Stepwise changes to a minibinder against the putative Nudix hydrolase NudL

The target was the putative Nudix hydrolase NudL from Propionibacteriaceae, possibly a single domain of the protein.

Target sequence: MPEQIPDVEGPDFLDDATDSPERPRPLTGYPRDLGERDLELDERPAAQRPVPSLLHTLRTRLRDPQTQQRILVDRAAQGGRRAAVLALFDTRPPAPQLLFVEKAAHLRKHAGQIAFPGGTWAEGDDGPIGTAQREAGEEAAVRPDSFRVLGVLPAAHVAVSGFDVSTVVAWWHTPHPVEVNDPGEIAALHRVEVARLVDPQNRATVRYPGGRSGPAFLIDDLFIWGLTAHLVDAILDLAGWAVPWDHDRVRAVPSRFGRDHNPRH

Starting binder sequence: MERLWVQLFYGDAQVYVAKFYTSLEEAIEHIKEVAKEESEESGGRIREFYALIVSSDGRSWELRLRKVGDDFEAEILS

Computed backbone of the complex, before any changes:
């Protein structure tokens, strides 16, 4: 089975990075009192729980066909092989979080990269939502009945693998403990506060070999780059949370991981 | 022989990563074979890759790999 585009950050580069002695300020477009009322545990049955107000703009825009036509357009789907990932919002106090996986360091591809849970379509999956549900369970033990889909981003084409990757955006209405459920592929799970992704002090431009550049997020020892960074960037824009950041803050891709491999000529 | 960390990229996609204990020249020959394999898996659609090689002694090289005939040739850019 072909592997997905690299979405994982090597932890070594976060130790160099970006920690500021000053706390991030509240960000434009991010609700200042986001947390307490909208983040309290709701005891109603899952089908009766309203989507938190902090996610309403994101949900509305995810369901708007004109908005859908304007995102990830430089990566438009090409009818390729199908894959899906799950961008899962935990809105519990004290602050909303997204769930990521860290790919195992010994993989031939994607070693140490930070990604949303996800993978390749398999026979029996019910569209991209079915794929994202199954893979989040397989990788992180996320229960399929614990979240509600808000919408799906347009599929992003990954030219090297030929995959069209759908991003399922969901609200974790019944959050529960998660664990690495596929240790051969997944090294760790990370819950990242949305405010830290929005904070311009955590944003950077990553430069790839060959001169291409893209968005990146440097948060503690996490370095999010590649497709995952583009997906996070798109989600922040759709939610109305994006604020200006320093595009001249440049970092190279992480360089010190991969399998201990000594091929013969 | 130094420890070399080797990555192969297509745009912003990492398509290969490994650690070698070999000469730079031998690592380059190996990554040319990897580029050929990746191009073939794409149905021959992909004809150019870039590589980053970093040595344990702190040196680094950026390379361009381009398809010439059925094989790939490497050029050190920096």
């Amino acid at each position: 089975m072909p592997e997905q585009i690299p979405d994982v950050e090597g932890p070594d580069f976060l130790d160099d990075a970006t920690d500021s002695p000053e706390r991030p300020r509240p960000l434009t477009g991010y609700p200042r009192d986001l947390g307490e009322r909208d983040l309290e545990l709701d005891e109603r049955p899952a089908a009766q729980r309203p989507v938190p107000s902090l996610l309403h703009t994101l949900r509305t825009r995810l369901r708007d066909p004109q908005t859908q036509q304007r995102i990830l357009v430089d990566r438009a789907a090409q009818g390729g092989r199908r894959a899906a990932v799950l961008a899962l919002f935990d809105t519990r106090p004290p602050a909303p979080q997204l769930l990521f996986v860290e790919k195992a360091a010994h993989l031939r591809k994607h070693a140490g990269q930070i990604a949303f849970p996800g993978g390749t379509w398999a026979e029996g999956d019910d569209g991209p939502i079915g794929t994202a549900q199954r893979e989040a369970g397989e990788e992180a033990a996320v229960r399929p009945d614990s979240f509600r889909v808000l919408g799906v981003l347009p599929a992003a084409h990954v030219a090297v693998s030929g995959f069209d990757v759908s991003t399922v955006v969901a609200w974790w209405h019944t959050p529960h403990p998660v664990e690495v459920n596929d240790p051969g592929e997944i090294a760790a799970l990370h819950r990242v506060e949305v405010a830290r992704l929005v904070d311009p002090q955590n944003r950077a431009t990553v430069r790839y070999p060959g001169g291409r550049s893209g968005p990146a997020f440097l948060i503690d020892d996490l370095f999010i780059w590649g497709l995952t960074a583009h997906l996070v960037d798109a989600i922040l824009d759709l939610a109305g949370w994006a604020v200006p950041w320093d595009h001249d803050r440049v970092r190279a891709v992480p360089s010190r991981f991969g399998r201990d491999h000594n091929p013969r000529h | 022989m130094e420890r070399l960390w080797v990555q192969l990229f297509y745009g912003d996609a990492q398509v290969y990563v490994a650690k070698f204990y070999t000469s730079l020249e031998e690592a380059i020959e190996h990554i040319k074979e990897v580029a050929k394999e990746e191009s073939e898996e794409s149905g021959g659609r992909i004809r150019e890759f870039y590589a980053l090689i970093v040595s344990s002694d702190g040196r680094s090289w950026e390379l361009r790999l381009r398809k010439v005939g059925d094989d790939f040739e490497a050029e050190i850019l920096s």

All structures and binding effects described here were computed rather than measured, and should be read as predictions.

Trial 1 made the change V54->T in the third strand of the starting binder, where valine lay against target S255. With V54->T, the binder's predicted hold on the target tightened, and this design became the incumbent, the best so far and the basis for further changes. Threonine, similar in size but bearing a hydroxyl, had no persistent target contact. Elsewhere, binder Q14 moved its hydrogen bond from the backbone of target H110 to that of K109, and binder E38 gained a salt bridge to target R108. The benefit may have been indirect, since the contacts at position 54 did not explain it.

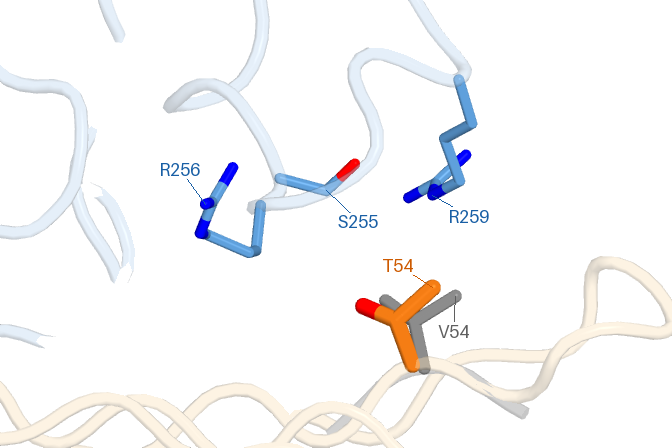
Binder change V54->T near target S255, R256 and R259, with the old side chain in gray, the new one in orange and target residues in blue. The close-ups each come from a single predicted structure, whose polar contacts are dashed; a bond that most other predictions lack is treated as absent in the text.

Trial 2 made Q14->R in the second strand. The glutamine hydrogen-bonded to the backbone of target K109 and rested against W225. Carrying Q14->R, the binder was predicted to bind about as well as the incumbent, which was retained. Arginine preserved both interactions and also bonded to the backbone of target A111. Either long, polar side chain could apparently do the job, and the added bond brought no evident advantage.

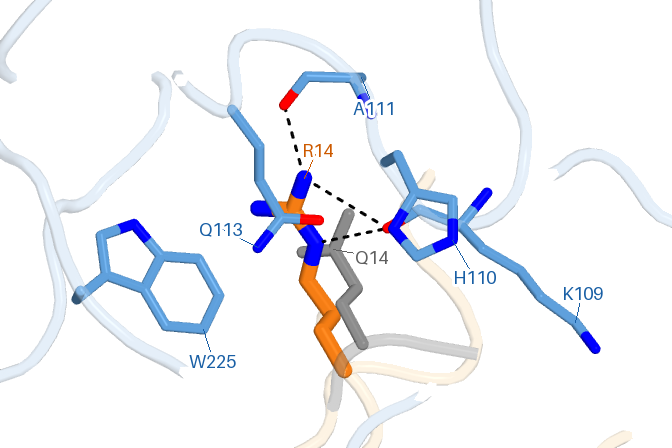
Binder change Q14->R with target K109, H110, A111, Q113 and W225.

Trial 3 made F9->I in the first strand, where the phenylalanine ring nestled among target Y208, P209, W225 and V253. With F9->I, the binder was expected to grip the target far worse, and the change was discarded. Isoleucine reached only P209, and binder Q14 lost its bond to the target K109 backbone. Although both side chains are hydrophobic, the shorter, branched one probably could not span a pocket that the flat ring had filled.

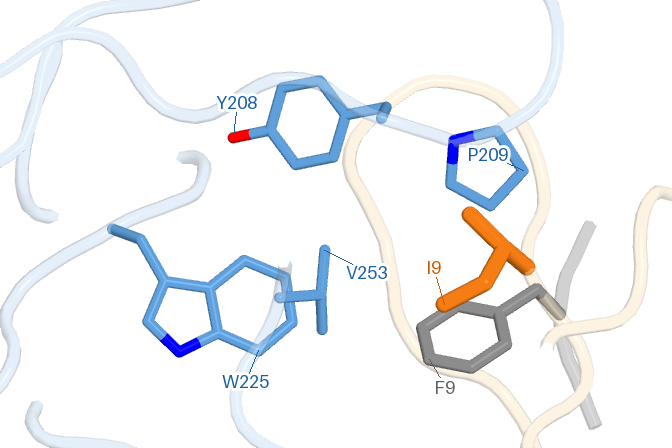
Binder change F9->I with target Y208, P209, W225 and V253.

Trial 4 made A13->E in the second strand, at an alanine that only grazed target V160. After A13->E, the binder showed a predicted gain in affinity and became the new incumbent. The glutamate lay along target V158 and V160 and formed hydrogen bonds to the backbone of A159 and V160, while binder V17 gained contact with target K109. Exposed backbone NH groups are good partners for a carboxylate, so the longer side chain probably made use of a site that alanine had left unsatisfied.

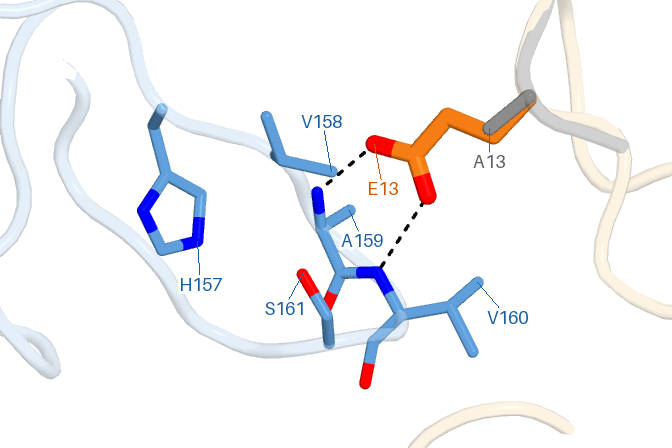
Binder change A13->E with target H157, V158, A159, V160 and S161.

Trial 5 made K19->D, farther along the same strand. The lysine contacted target G258, R259 and D260, formed a salt bridge with D260, and paired through its backbone with R259 and H261. Adding K19->D made little difference to predicted binding, so lysine stayed. Aspartate gave up those interactions for a salt bridge to target R256. Binder R3 and S56 gained contact with target F257, although R3 also came close to the like charge of R256. This stretch near the target's C-terminus seemed able to settle in alternative arrangements of similar worth.

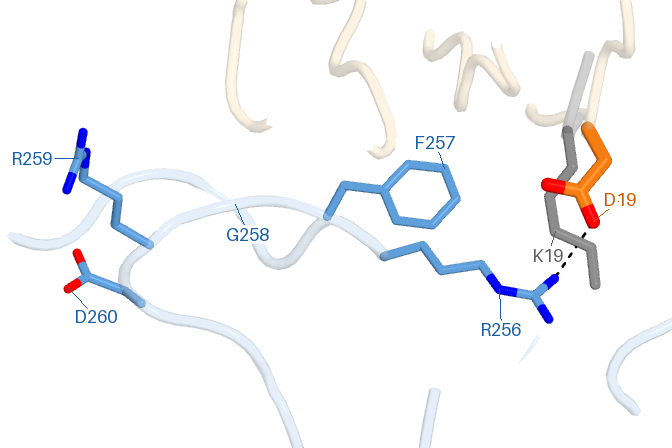
Binder change K19->D with target R256, F257, G258, R259 and D260.

Trial 6 made Q14->L, replacing the glutamine that bonded to the target K109 backbone and touched W225. Predicted affinity was severely compromised, and the incumbent stood. Leucine lay against target W225 and Q113 but could offer no side-chain hydrogen bond, and binder V17, K19 and T22 also lost contacts. Since arginine had been tolerated here, the likely requirement was a donor able to reach the target backbone, for which hydrophobic contact was a poor substitute.

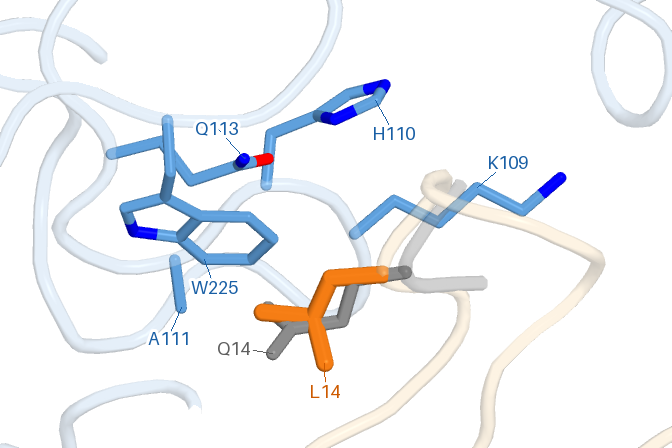
Binder change Q14->L with target K109, H110, A111, Q113 and W225.

Trial 7 made Q7->R in the first strand, where glutamine hydrogen-bonded to the backbone of target P254 and leaned on S255. With Q7->R, the modelled hold on the target loosened, and the change was dropped. Arginine kept the bond to P254 but lost the contact with S255. Elsewhere, binder L52 gained contact with target P209, while binder V17 parted from target K109. The larger, charged side chain may have fitted less snugly, though these modest differences did not establish a cause.

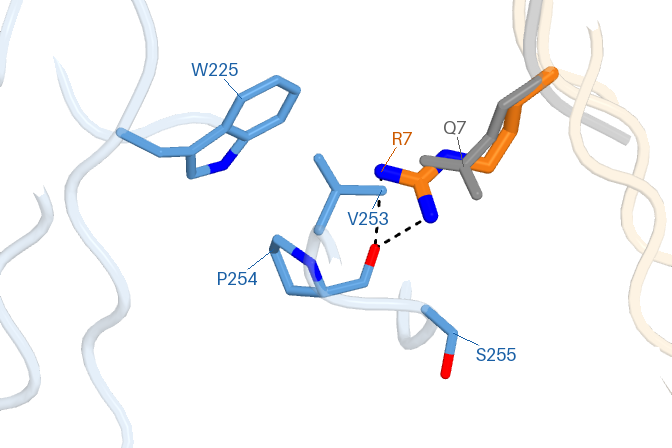
Binder change Q7->R with target W225, V253, P254 and S255.

Trial 8 made D12->E + V15->A. Binder D12, in the loop between the first two strands, formed a salt bridge with target R75, touched Y208 and hydrogen-bonded to H230. Binder V15, in the second strand, rested on target V160. Carrying both changes, the binder was predicted to bind better than the incumbent and replaced it.

Glutamate kept the aspartate's partners, added a salt bridge to target R212 and lay closer against H230, while alanine still touched V160. The binder also settled into a different position, with its R3 meeting target F257 and its T54 hydrogen-bonding to target S255. Glutamate's extra methylene plausibly let it reach both arginines, and the smaller alanine may have eased the movement. Neither change was tested alone, so the gain could be credited only to the pair.

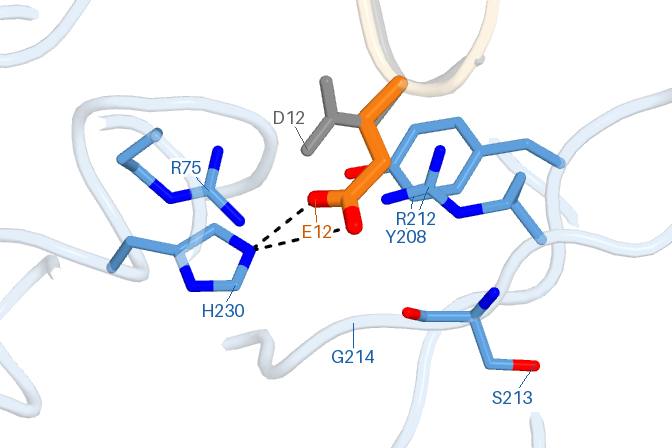
Binder change D12->E with target R75, Y208, R212, S213, G214 and H230.

Trial 9 made R3->I near the binder's N-terminus, where the arginine lay against target F257. With R3->I, the binder was expected to grip the target about the same, and arginine was kept. Isoleucine found no lasting partner. Binder W5 and S56 also lost contact with target F257, binder V17 gained it, and binder T54 lost its hydrogen bond to target S255. The unchanged outcome suggested that these contacts were minor or replaceable.

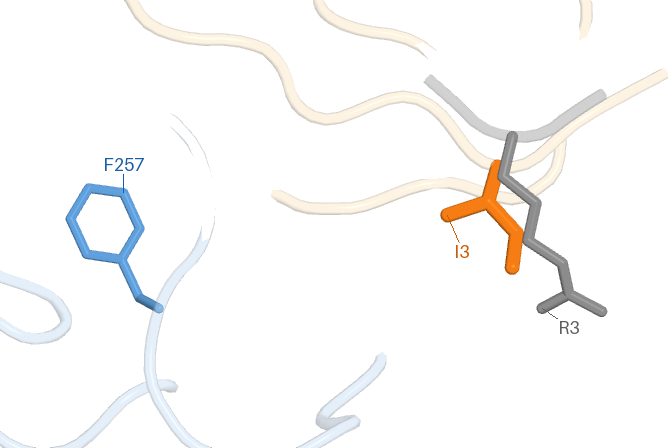
Binder change R3->I with target F257.

Trial 10 made Y50->K in the third strand, where tyrosine covered target P209 and G210. After Y50->K, the binder showed a predicted loss in affinity relative to the incumbent, which remained in place. Lysine touched the same residues, but a flexible chain probably covered them less well than a flat ring, which stacks favorably on proline. Binder R3 and W5 also lost target F257, and binder T54 its bond to target S255, although similar losses had been tolerated in trial 9.

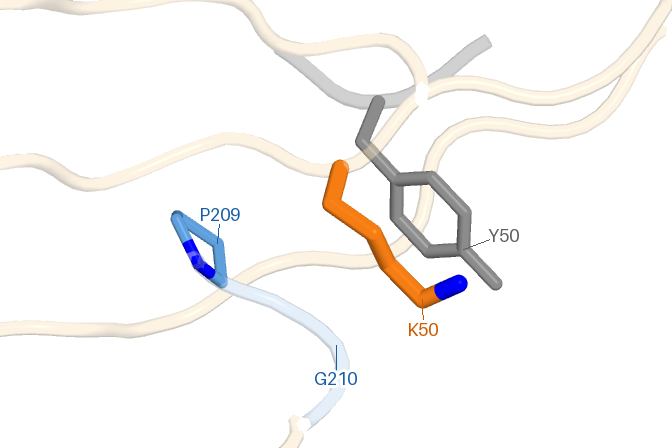
Binder change Y50->K with target P209 and G210.

Trial 11 made E38->A in the binder's helix, at a glutamate that formed a salt bridge with target K109. Adding E38->A left predicted binding essentially no different, and the change was not carried forward. Alanine had no regular contact with the target. Exposed salt bridges often contribute little because water competes for both charges, and the incumbent also paired binder E41 with target K109, which may have made E38 redundant.

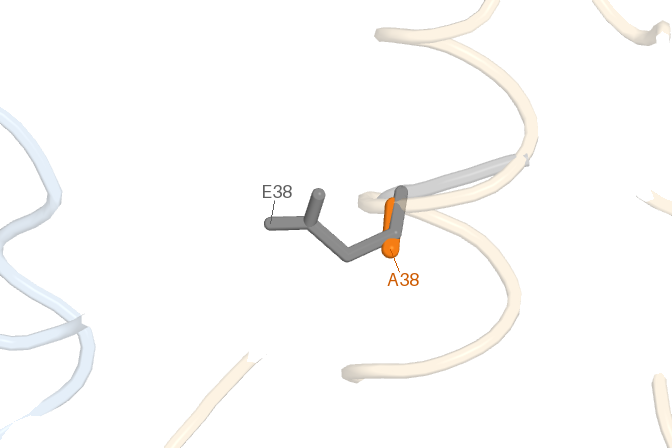
Binder change E38->A, with the old binder laid onto the new pose and no target residue near enough to be drawn.

Trial 12 made Y50->R, again replacing the ring over target P209 and G210. Predicted affinity was compromised, so tyrosine stayed. Arginine touched both residues, and contacts elsewhere rearranged much as they had with lysine. The two results suggested that merely reaching this loop was insufficient. Since both replacements were basic, however, the cost of losing the ring could not be separated from that of adding a positive charge.

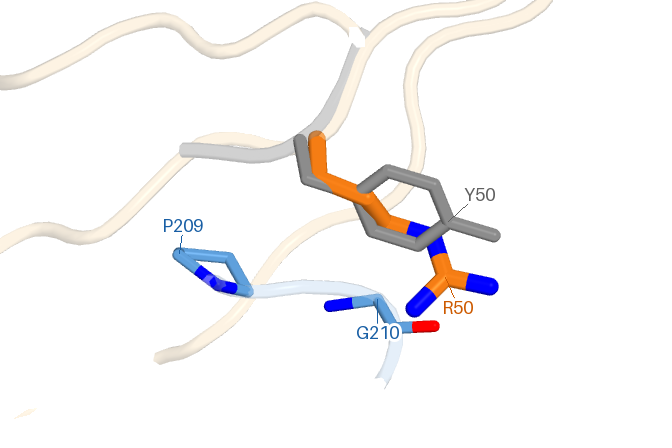
Binder change Y50->R with target P209 and G210.

Trial 13 made Q14->L again, this time on the incumbent from trial 8, whose glutamine still bonded to the target K109 backbone and touched W225. With Q14->L, the predicted hold on the target loosened, and the incumbent was retained. Leucine contacted only W225. The penalty was smaller than in trial 6, but it arose with no other contacts lost, which strengthened the inference that the hydrogen bond itself mattered.

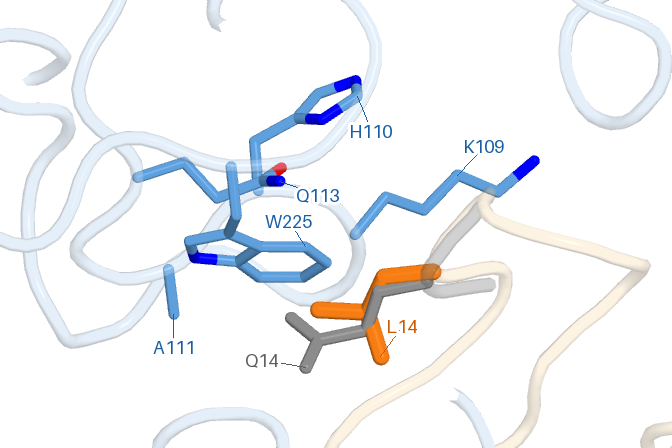
Binder change Q14->L with target K109, H110, A111, Q113 and W225.

Trial 14 made F9->I on the same incumbent, where the ring still sat among target Y208, P209, W225 and V253. Carrying F9->I, the binder was predicted to bind worse, and phenylalanine was kept. Isoleucine again touched only P209, and binder E62 lost its bond to the target G210 backbone. Binder L52 gained contact with target P209 and V253, which may have partly filled the vacancy and made the loss milder than in trial 3.

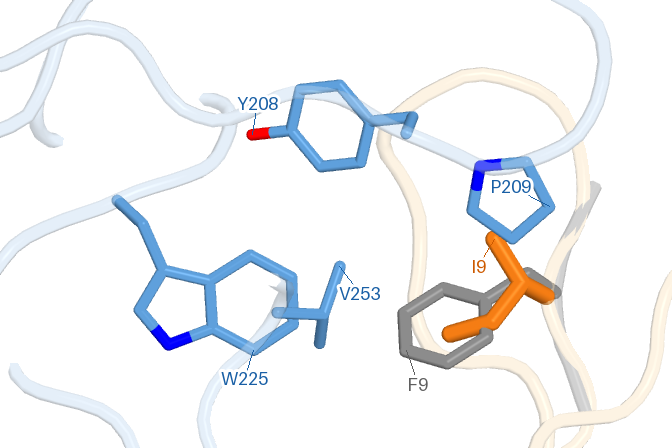
Binder change F9->I with target Y208, P209, W225 and V253.

Trial 15 made E13->F. The glutamate lay along target V158, A159 and V160 and hydrogen-bonded to the backbone of the latter two. With E13->F, the binder was expected to grip the target worse, and the change was set aside. Phenylalanine touched the same residues but formed no hydrogen bonds. Alanine and phenylalanine had now each fared worse than glutamate, suggesting that this seemingly hydrophobic patch rewarded an acceptor for its backbone more than added bulk.

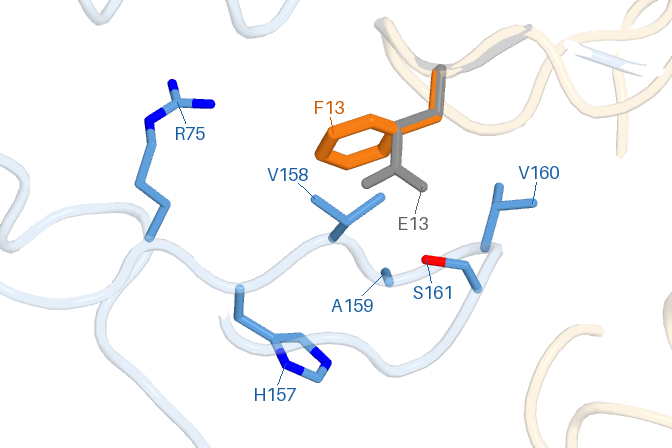
Binder change E13->F with target R75, H157, V158, A159, V160 and S161.

Trial 16 made A15->K + E62->R. Binder A15 touched target V160, while binder E62, in the fourth strand, rested on target P209 and bonded to the G210 backbone. After these changes, the binder showed a large predicted loss in affinity, and neither was kept. Lysine still touched V160 but brought its charge close to target K109. Arginine stayed against P209 and bonded to that residue's backbone in place of G210, and the binder as a whole moved on the target. Repulsion from K109 and the charge reversal at position 62 were both plausible causes, but this trial could not separate them.

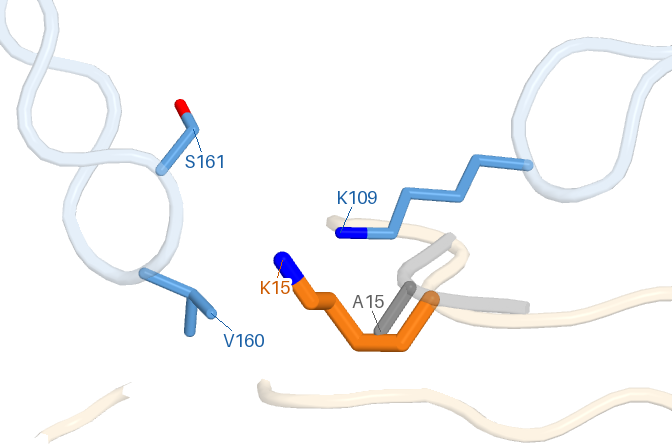
Binder change A15->K with target K109, V160 and S161.

The best design overall was the one from trial 8, carrying D12->E + A13->E + V15->A + V54->T. It was predicted to bind far better than the starting design, and its interface was modelled with confidence.

Final binder sequence: MERLWVQLFYGEEQAYVAKFYTSLEEAIEHIKEVAKEESEESGGRIREFYALITSSDGRSWELRLRKVGDDFEAEILS

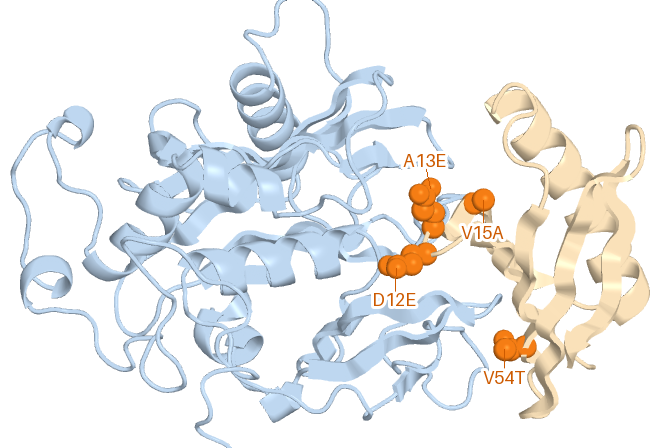
The final complex, with the target in pale blue, the binder in pale orange and side chains that differ from the start as orange spheres.

The predictions favored an interface carried mainly by the binder's first two strands and the loop between them. Position 9 called for an aromatic ring among target Y208, P209, W225 and V253, position 13 for a carboxylate facing the target backbone at A159 and V160, and position 14 for a long hydrogen-bond donor reaching the target K109 backbone. Glutamate at 12, between target R75 and R212, and alanine at 15, against target V160, were favored as a pair. Around this center, the models preferred glutamine at 7 beside target P254 and S255, tyrosine at 50 over target P209 and G210, and threonine to valine at 54. Binder positions 3, 19 and 38 each tolerated the replacement tried.

The predictions argued against trading the ring at 9 for a smaller branched side chain, or the hydrogen bonds at 13 and 14 for hydrophobic contact alone. They also disfavored added positive charge at 7, at 50, and at 15 and 62 together, consistent with a target surface already rich in arginine and lysine.